Substitutions in a nanobody modelled against an Acidobacteriota STAS domain protein

The starting design was a 124-residue nanobody, modelled with its three CDR loops against a STAS domain-containing protein from Acidobacteriota. All structures and binding outcomes are predictions, with no affinity measurements behind them. Residues are numbered sequentially along each chain, not by an antibody scheme.

Target sequence: MPTNITQTINETDGHLILRVEGDMMLEDATLLEKLALEMRSHYGRTVTIDLADLDFMDSESAPILKRLEHEHGFTIEGMQIFLQSAIDSAERKRV

Starting nanobody: QVQLQESGGGLVQPGGSLRLSCAASGRTSNLGTMGWFRQAPGKGREFVASIIWIVDFTDYTDSVKGRFTISRDNAKNTMYLQMNNLKPEDTATYYCARSDNLGLLEPEEAYDHWGQGTQVTVSS

Structure prediction before any mutation:
């Protein structure tokens, strides 16, 4: 499944959510980093990266996600849920 | 909702140039990924180029690389396609489209809003 990156803006507090679905390869993670940085800079808003619906991530993407969290200070939700989503797909679907 | 209107099509000789415009109106706060598609008579609609609006990232189908340039003017909510060194095989109706997906997507099914099209004819 190709990567799908969408945004949701909470107009009340300006919080942005970047939701990532599908399969993340290095090129997708690189794009995600650029999006998060530009959105934080352009909108002046807190950006959360939500990976709860991600199906797959290649090994080269992990350092980029760690850099986003630890060097750039983005909140990343669903990283631990990524492993649970793989287990759930074996038992039941998550859509 | 967003509405899309193409303009700038016409008749040119091989080797000539045209610039297409796609003006977005209505709900333009999130233009997502915008793209150009084309459809020649009797053919399916094919991907030409796309741009991820907020980051200005672009992609092109191989047959137009080096000849076509996609761009956007954020102040005018307008996307452009500069088409240089036009060939008869570029003859088609060109459509602009928009998607909520912020990735680079080629399938037309990924795009949820479409313009009505503008005709480009490259005379042999």
């Amino acid at each position: 499944m190709p990567t799908n990156i969408t945004q949701t803006i909470n107009e009340t507090d300006g919080h942005l959510i970047l939701r990532v679905e599908g399969d993340m390869m290095l090129e997708d993670a690189t794009l995600l980093e650029k999006l998060a940085l530009e959105m934080r800079s352009h909108y002046g808003r807190t950006v959360t990266i939500d990976l709860a619906d991600l199906d797959f991530m290649d090994s080269e993407s992990a350092p980029i996600l760690k850099r986003l969290e630890h060097e750039h200070g983005f909140t990343i939700e669903g990283m631990q849920i990524f492993l649970q989503s793989a287990i759930d797909s074996a038992e039941r679907k998550r859509v | 909702q967003v509405q899309l209107q193409e303009s700038g099509g016409g008749l040119v000789q091989p080797g000539g140039s045209l610039r297409l415009s796609c003006a977005a109106s209505g709900r333009t706060s999130n233009l997502g990924t915008m793209g150009w598609f084309r459809q020649a008579p009797g053919k399916g609609r094919e991907f030409v180029a796309s741009i991820i609006w907020i980051v200005d990232f672009t992609d092109y189908t191989d047959s137009v690389k080096g000849r076509f340039t996609i761009s956007r003017d954020n102040a005018k909510n307008t996307m452009y396609l500069q088409m240089n060194n036009l060939k008869p095989e570029d003859t088609a109706t060109y459509y602009c489209a928009r998607s909520d997906n912020l990735g680079l997507l080629e399938p037309e099914e990924a795009y949820d809003h479409w313009g009505q099209g503008t005709q480009v004819t490259v005379s042999s």

The nanobody spanned a strand and a helical face of the target. On the strand, CDR1 Asn30 hydrogen-bonded to Gln7, while CDR3 Leu102 paired backbones with Ile5. CDR2 residues Ile52, Ile54, Val55 and Phe57 covered the target's helical residues Leu31, Lys34, Leu35, Glu38, Met39, His42 and Tyr43. Each mutant was made from, and compared with, the best design so far.

The first mutant, L102S, replaced a leucine that also packed against target Ile5 and Gln7. It was predicted to destabilize the complex and gave no reliable binding pose. Serine can make the same backbone hydrogen bond, so the loss of hydrophobic bulk was the likelier cause.

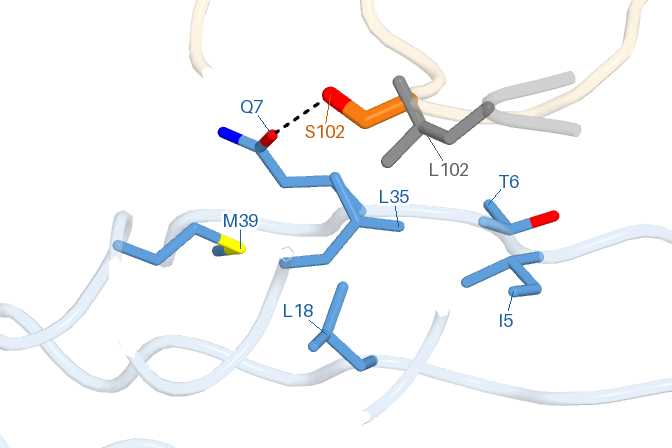
L102S near target Ile5, Gln7 and Leu35, with the old side chain gray, the new one orange and target residues blue. Each close-up shows one of several predicted models, with close polar atoms joined by dashes; a bond that most other predictions lack is treated as absent in the text.

S29F changed a CDR1 serine that only grazed target Tyr43. The complex was predicted to be strongly stabilized, and the substitution was carried forward. Phe29 lay against target Ile9, Leu16, Tyr43 and Arg45, while nanobody Asn30 and Asp100 gained hydrogen bonds to Gln7. The ring probably covered a largely hydrophobic patch beyond serine's reach.

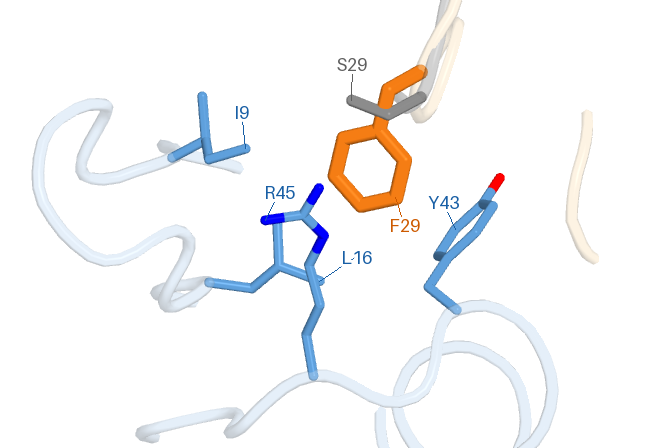
S29F with target Ile9, Leu16, Tyr43 and Arg45, the old binder laid onto the new pose.

L31H and N101A were made together. The nanobody's Leu31, in CDR1, had brushed target Gln7 and Tyr43, and Asn101 in CDR3 had hydrogen-bonded to target Asn4. The pair was predicted to destabilize the complex severely. No dependable pose emerged, and the effects of the two substitutions could not be separated.

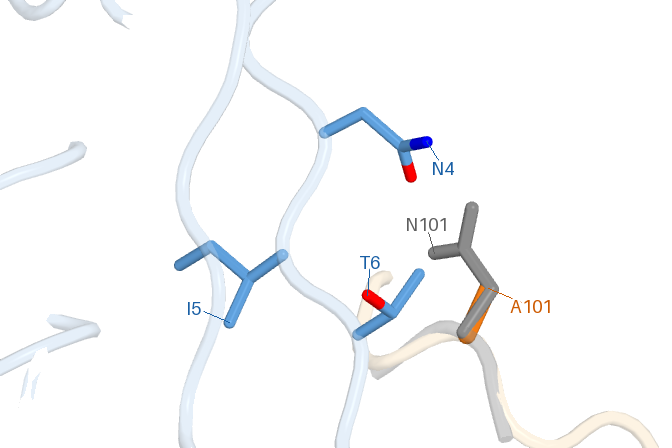
N101A beside target Asn4, Ile5 and Thr6.

G32N added a side chain to a CDR1 glycine in marginal contact with target Gln7. A large destabilization was predicted, and the mutant could not be placed with confidence. The loop may need glycine's small size or its unusual backbone freedom here.

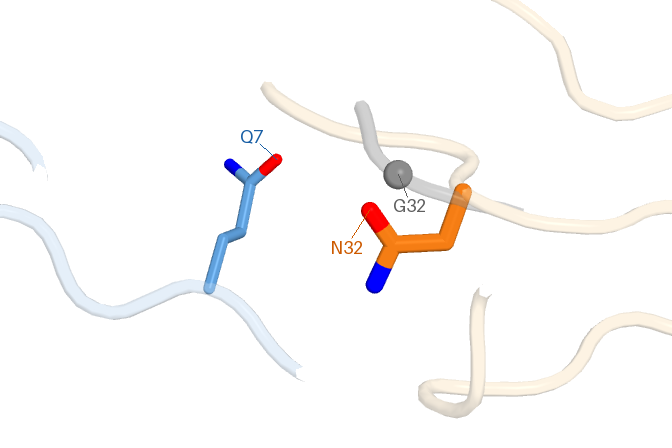
G32N beside target Gln7.

L105Y altered a CDR3 leucine with no persistent target contact. It was predicted to stabilize the complex and was retained. Tyr105 had no persistent contact in this model either, so the contacts did not explain the gain.

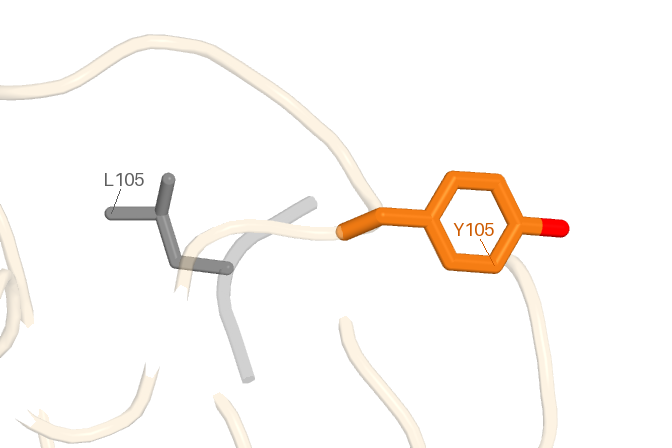
L105Y, with no target residue close enough to be drawn.

In L31T, nanobody Leu31, then only just reaching target Gln7, was changed alone. The prediction was a much less stable complex, without a reliable pose. Both mutants that put a more polar residue here fared badly, suggesting that the leucine supports the shape of CDR1.

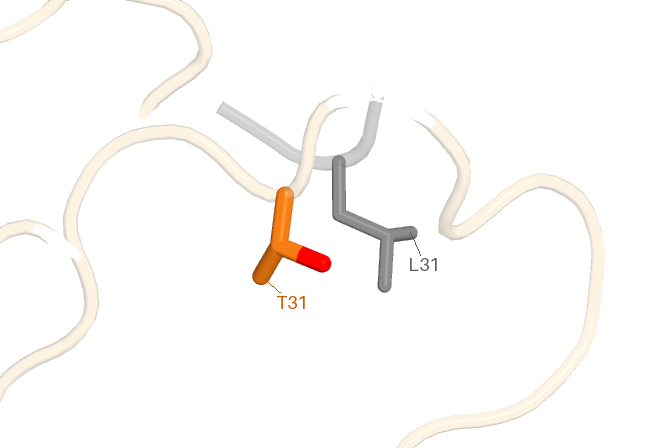
L31T, with no target residue near enough to be shown.

N30K replaced an asparagine that hydrogen-bonded to target Gln7 through both backbone and side chain, and packed against Gln7 and Tyr43. This was predicted to destabilize the complex greatly. Lys30 held no lasting target contact, although nanobody Asn101 gained packing with Thr6. A long, charged side chain probably fitted poorly where the compact amide had sat.

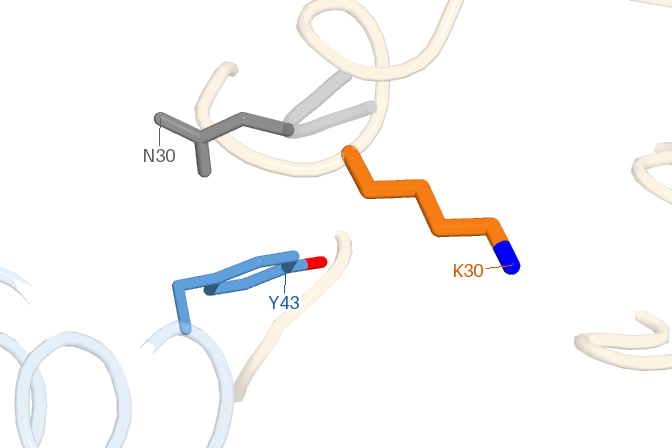
N30K with target Tyr43, the old binder superposed on the new pose.

D100Q changed a CDR3 aspartate that paired backbones with target Gln7, hydrogen-bonded to it through its side chain and packed against it. Predicted stability fell sharply. Gln100 made only glancing contact with target Ile5, Thr6 and Gln7. The longer, neutral side chain may have disturbed the loop's alignment with the strand.

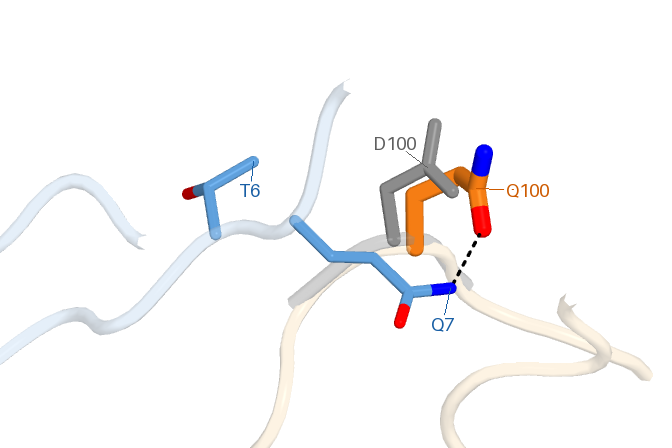
D100Q beside target Thr6 and Gln7.

N101S shortened an asparagine that at this stage lightly touched target Asn4, Ile5 and Thr6. The predicted stability was essentially unchanged, and Asn101 was kept. Serine made the same light contacts, suggesting that either small, neutral polar residue could serve in this design.

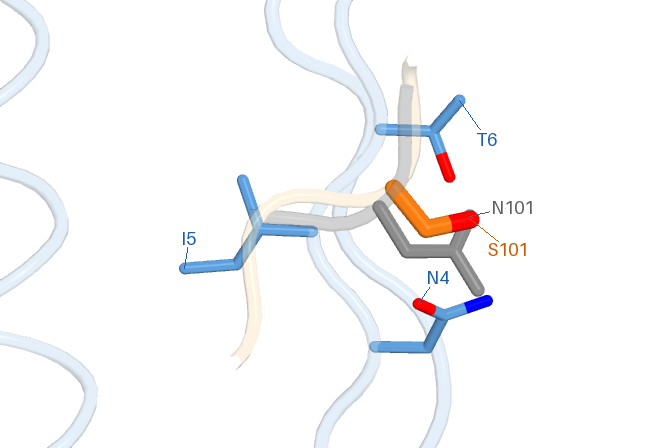
N101S beside target Asn4, Ile5 and Thr6.

R98N replaced a CDR3 arginine that skimmed target Gln7. The complex was predicted to be destabilized. Asn98 had no stable target contact, and nanobody Asn30 lost its packing against Gln7. The arginine may have acted indirectly, helping to position the neighboring loop.

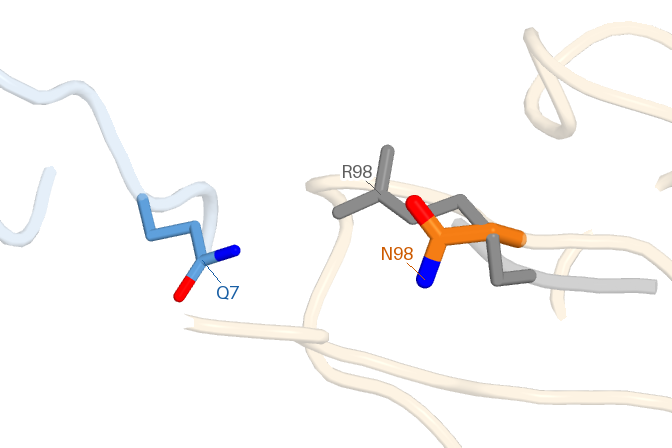
R98N near target Gln7.

The next mutant combined L102M and E106T in CDR3. Leu102 had paired backbones with target Ile5 and packed against Ile5, Gln7 and Leu35, whereas Glu106 had scarcely touched target Asn4. Together they were predicted to stabilize the complex, and both were carried forward. Met102 kept the backbone bond and the Leu35 contact, while Thr106 had no regular partner. Nanobody Asn101 gained packing with Asn4 and a hydrogen bond to the Ile5 backbone, and Leu104 gained packing with Glu27. Meanwhile Phe29 lost its contact with target Leu16, Phe57 its contact with target Leu31, and Asn30 its backbone bond to Gln7. CDR3 may have settled into a better fit, but neither substitution could be credited alone.

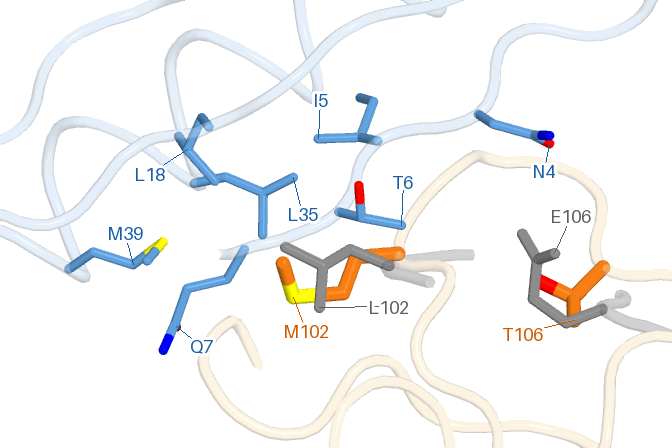
L102M and E106T, with target residues including Asn4, Ile5, Gln7 and Leu35.

I54G removed a CDR2 side chain that rested on target Glu38, Met39, His42 and Tyr43. The modelled complex was destabilized. Gly54 retained only a faint contact with Glu38, Phe29 lost its packing and backbone bond with Tyr43, and Asn30 lost its packing with Gln7. New contacts from nanobody Leu31 to Leu35, and from Met102 to Asn4 and Ile5, apparently did not compensate for uncovering the helix.

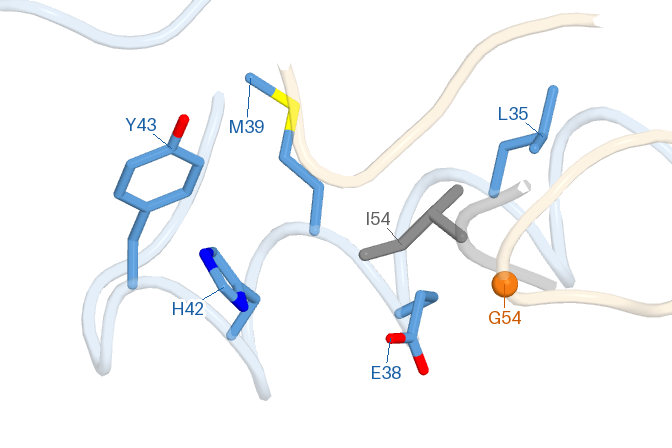
I54G with target Leu35, Glu38, Met39, His42 and Tyr43.

N30L and D100Y were then combined. By now Asn30 simply packed against target Gln7, and Asp100 grazed Ile5 and Thr6. The double substitution was predicted to destabilize the complex. Leu30 still packed against Gln7 and Tyr100 paired backbones with it, but Tyr105 lost a contact it had acquired with target Pro2. These changes did not clearly account for the decline or assign it to either substitution.

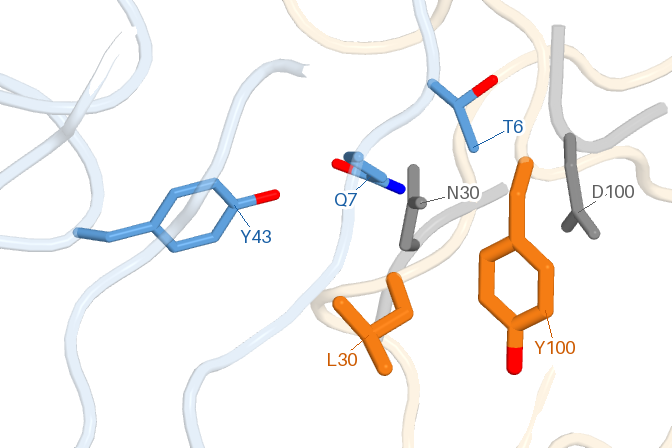
N30L and D100Y with target Thr6, Gln7 and Tyr43.

V55D and N101D introduced two acidic residues. Val55 had packed against target Lys34, Leu35 and Glu38, while Asn101 had packed against Asn4 and hydrogen-bonded to it and to the Ile5 backbone. A severe destabilization was predicted, and no trustworthy pose was found. Asp55 would bring charge against Leu35 and near the like-charged Glu38, and Asp101 would lack the amide's hydrogen-bond donor. Either could have contributed.

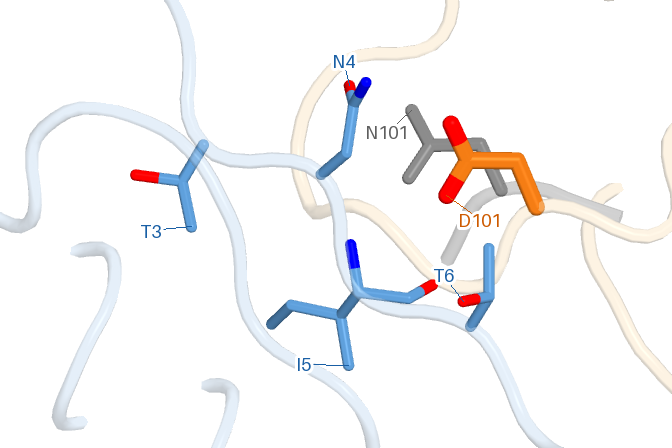
N101D with target Thr3, Asn4, Ile5 and Thr6, the mutant laid onto the earlier design's pose.

M102P replaced the methionine that paired backbones with target Ile5 and packed against Leu35. It was predicted to leave the complex far less stable. Pro102 packed against Ile5, Thr6 and Leu35, but the backbone bond disappeared, as did Asn101's packing with Asn4 and bond to Ile5. Nanobody Asn30 gained packing with Tyr43, and Asp100 a backbone bond to Gln7. Proline has no backbone NH and restricts the chain, which probably broke the strand pairing.

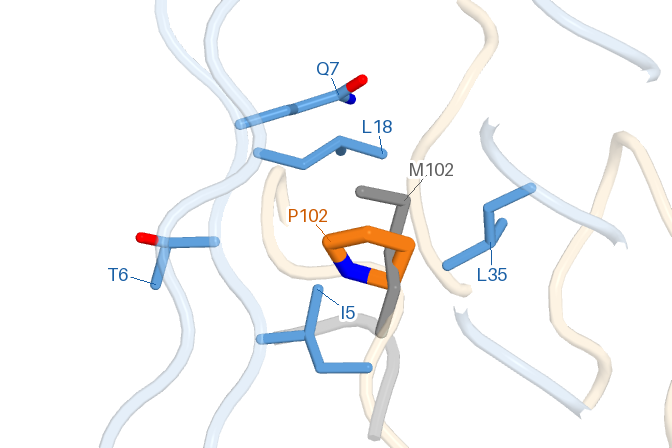
M102P with target Ile5, Thr6, Gln7, Leu18 and Leu35.

L104I changed a CDR3 leucine lying against target Glu27, Asp28 and Leu31. Here the prediction was a destabilized complex. Ile104 kept Glu27 and Leu31 but lost Asp28. Asn101 lost its bond to Ile5 and Tyr105 its contact with Pro2, although Phe29 regained Leu16 and Met102 packed against Ile5. Branching closer to the backbone may have shifted the loop.

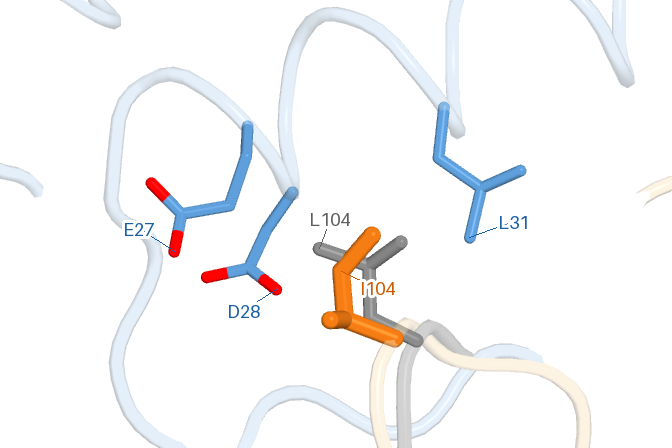
L104I with target Glu27, Asp28 and Leu31.

The best design overall carried S29F, L102M, L105Y and E106T. It was predicted to form a far more stable complex than the starting design, with a confidently modelled interface.

Final nanobody: QVQLQESGGGLVQPGGSLRLSCAASGRTFNLGTMGWFRQAPGKGREFVASIIWIVDFTDYTDSVKGRFTISRDNAKNTMYLQMNNLKPEDTATYYCARSDNMGLYTPEEAYDHWGQGTQVTVSS

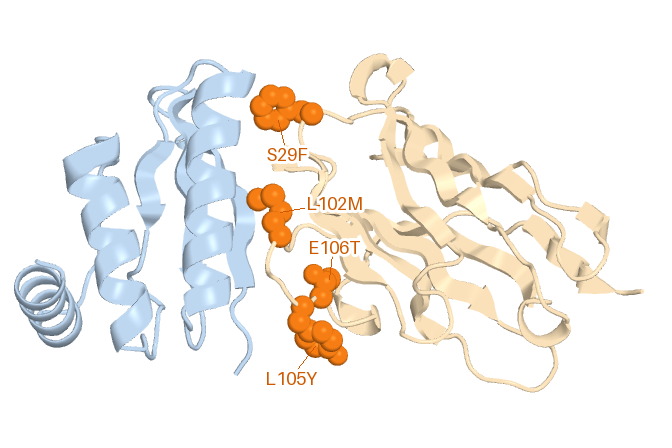
The whole final complex, with the target pale blue, the nanobody pale orange and side chains that differ from the start as orange spheres.

For this target, the predictions favored backbone pairing with its strand combined with hydrophobic cover of its helical face. Nanobody position 102 did both, calling for a sizeable nonpolar side chain, leucine or methionine, on a backbone able to bond with target Ile5. The favored cover also included phenylalanine at 29 against target Tyr43, isoleucine at 54 over Met39 and His42, valine at 55 against Leu35, and leucine at 104 with Ile52 against target Leu31. Along the strand, short polar residues were preferred: Asn30, Asp100, and a neutral asparagine or serine at 101. Nanobody Leu31, Gly32, Arg98 and Tyr105 were favored despite little direct contact, as was Thr106 in combination with Met102. The predictions argued against serine or proline at 102, glycine at 54, isoleucine at 104, lysine at 30, glutamine at 100, polar replacements at 31, 32 or 98, and paired aspartates at 55 and 101.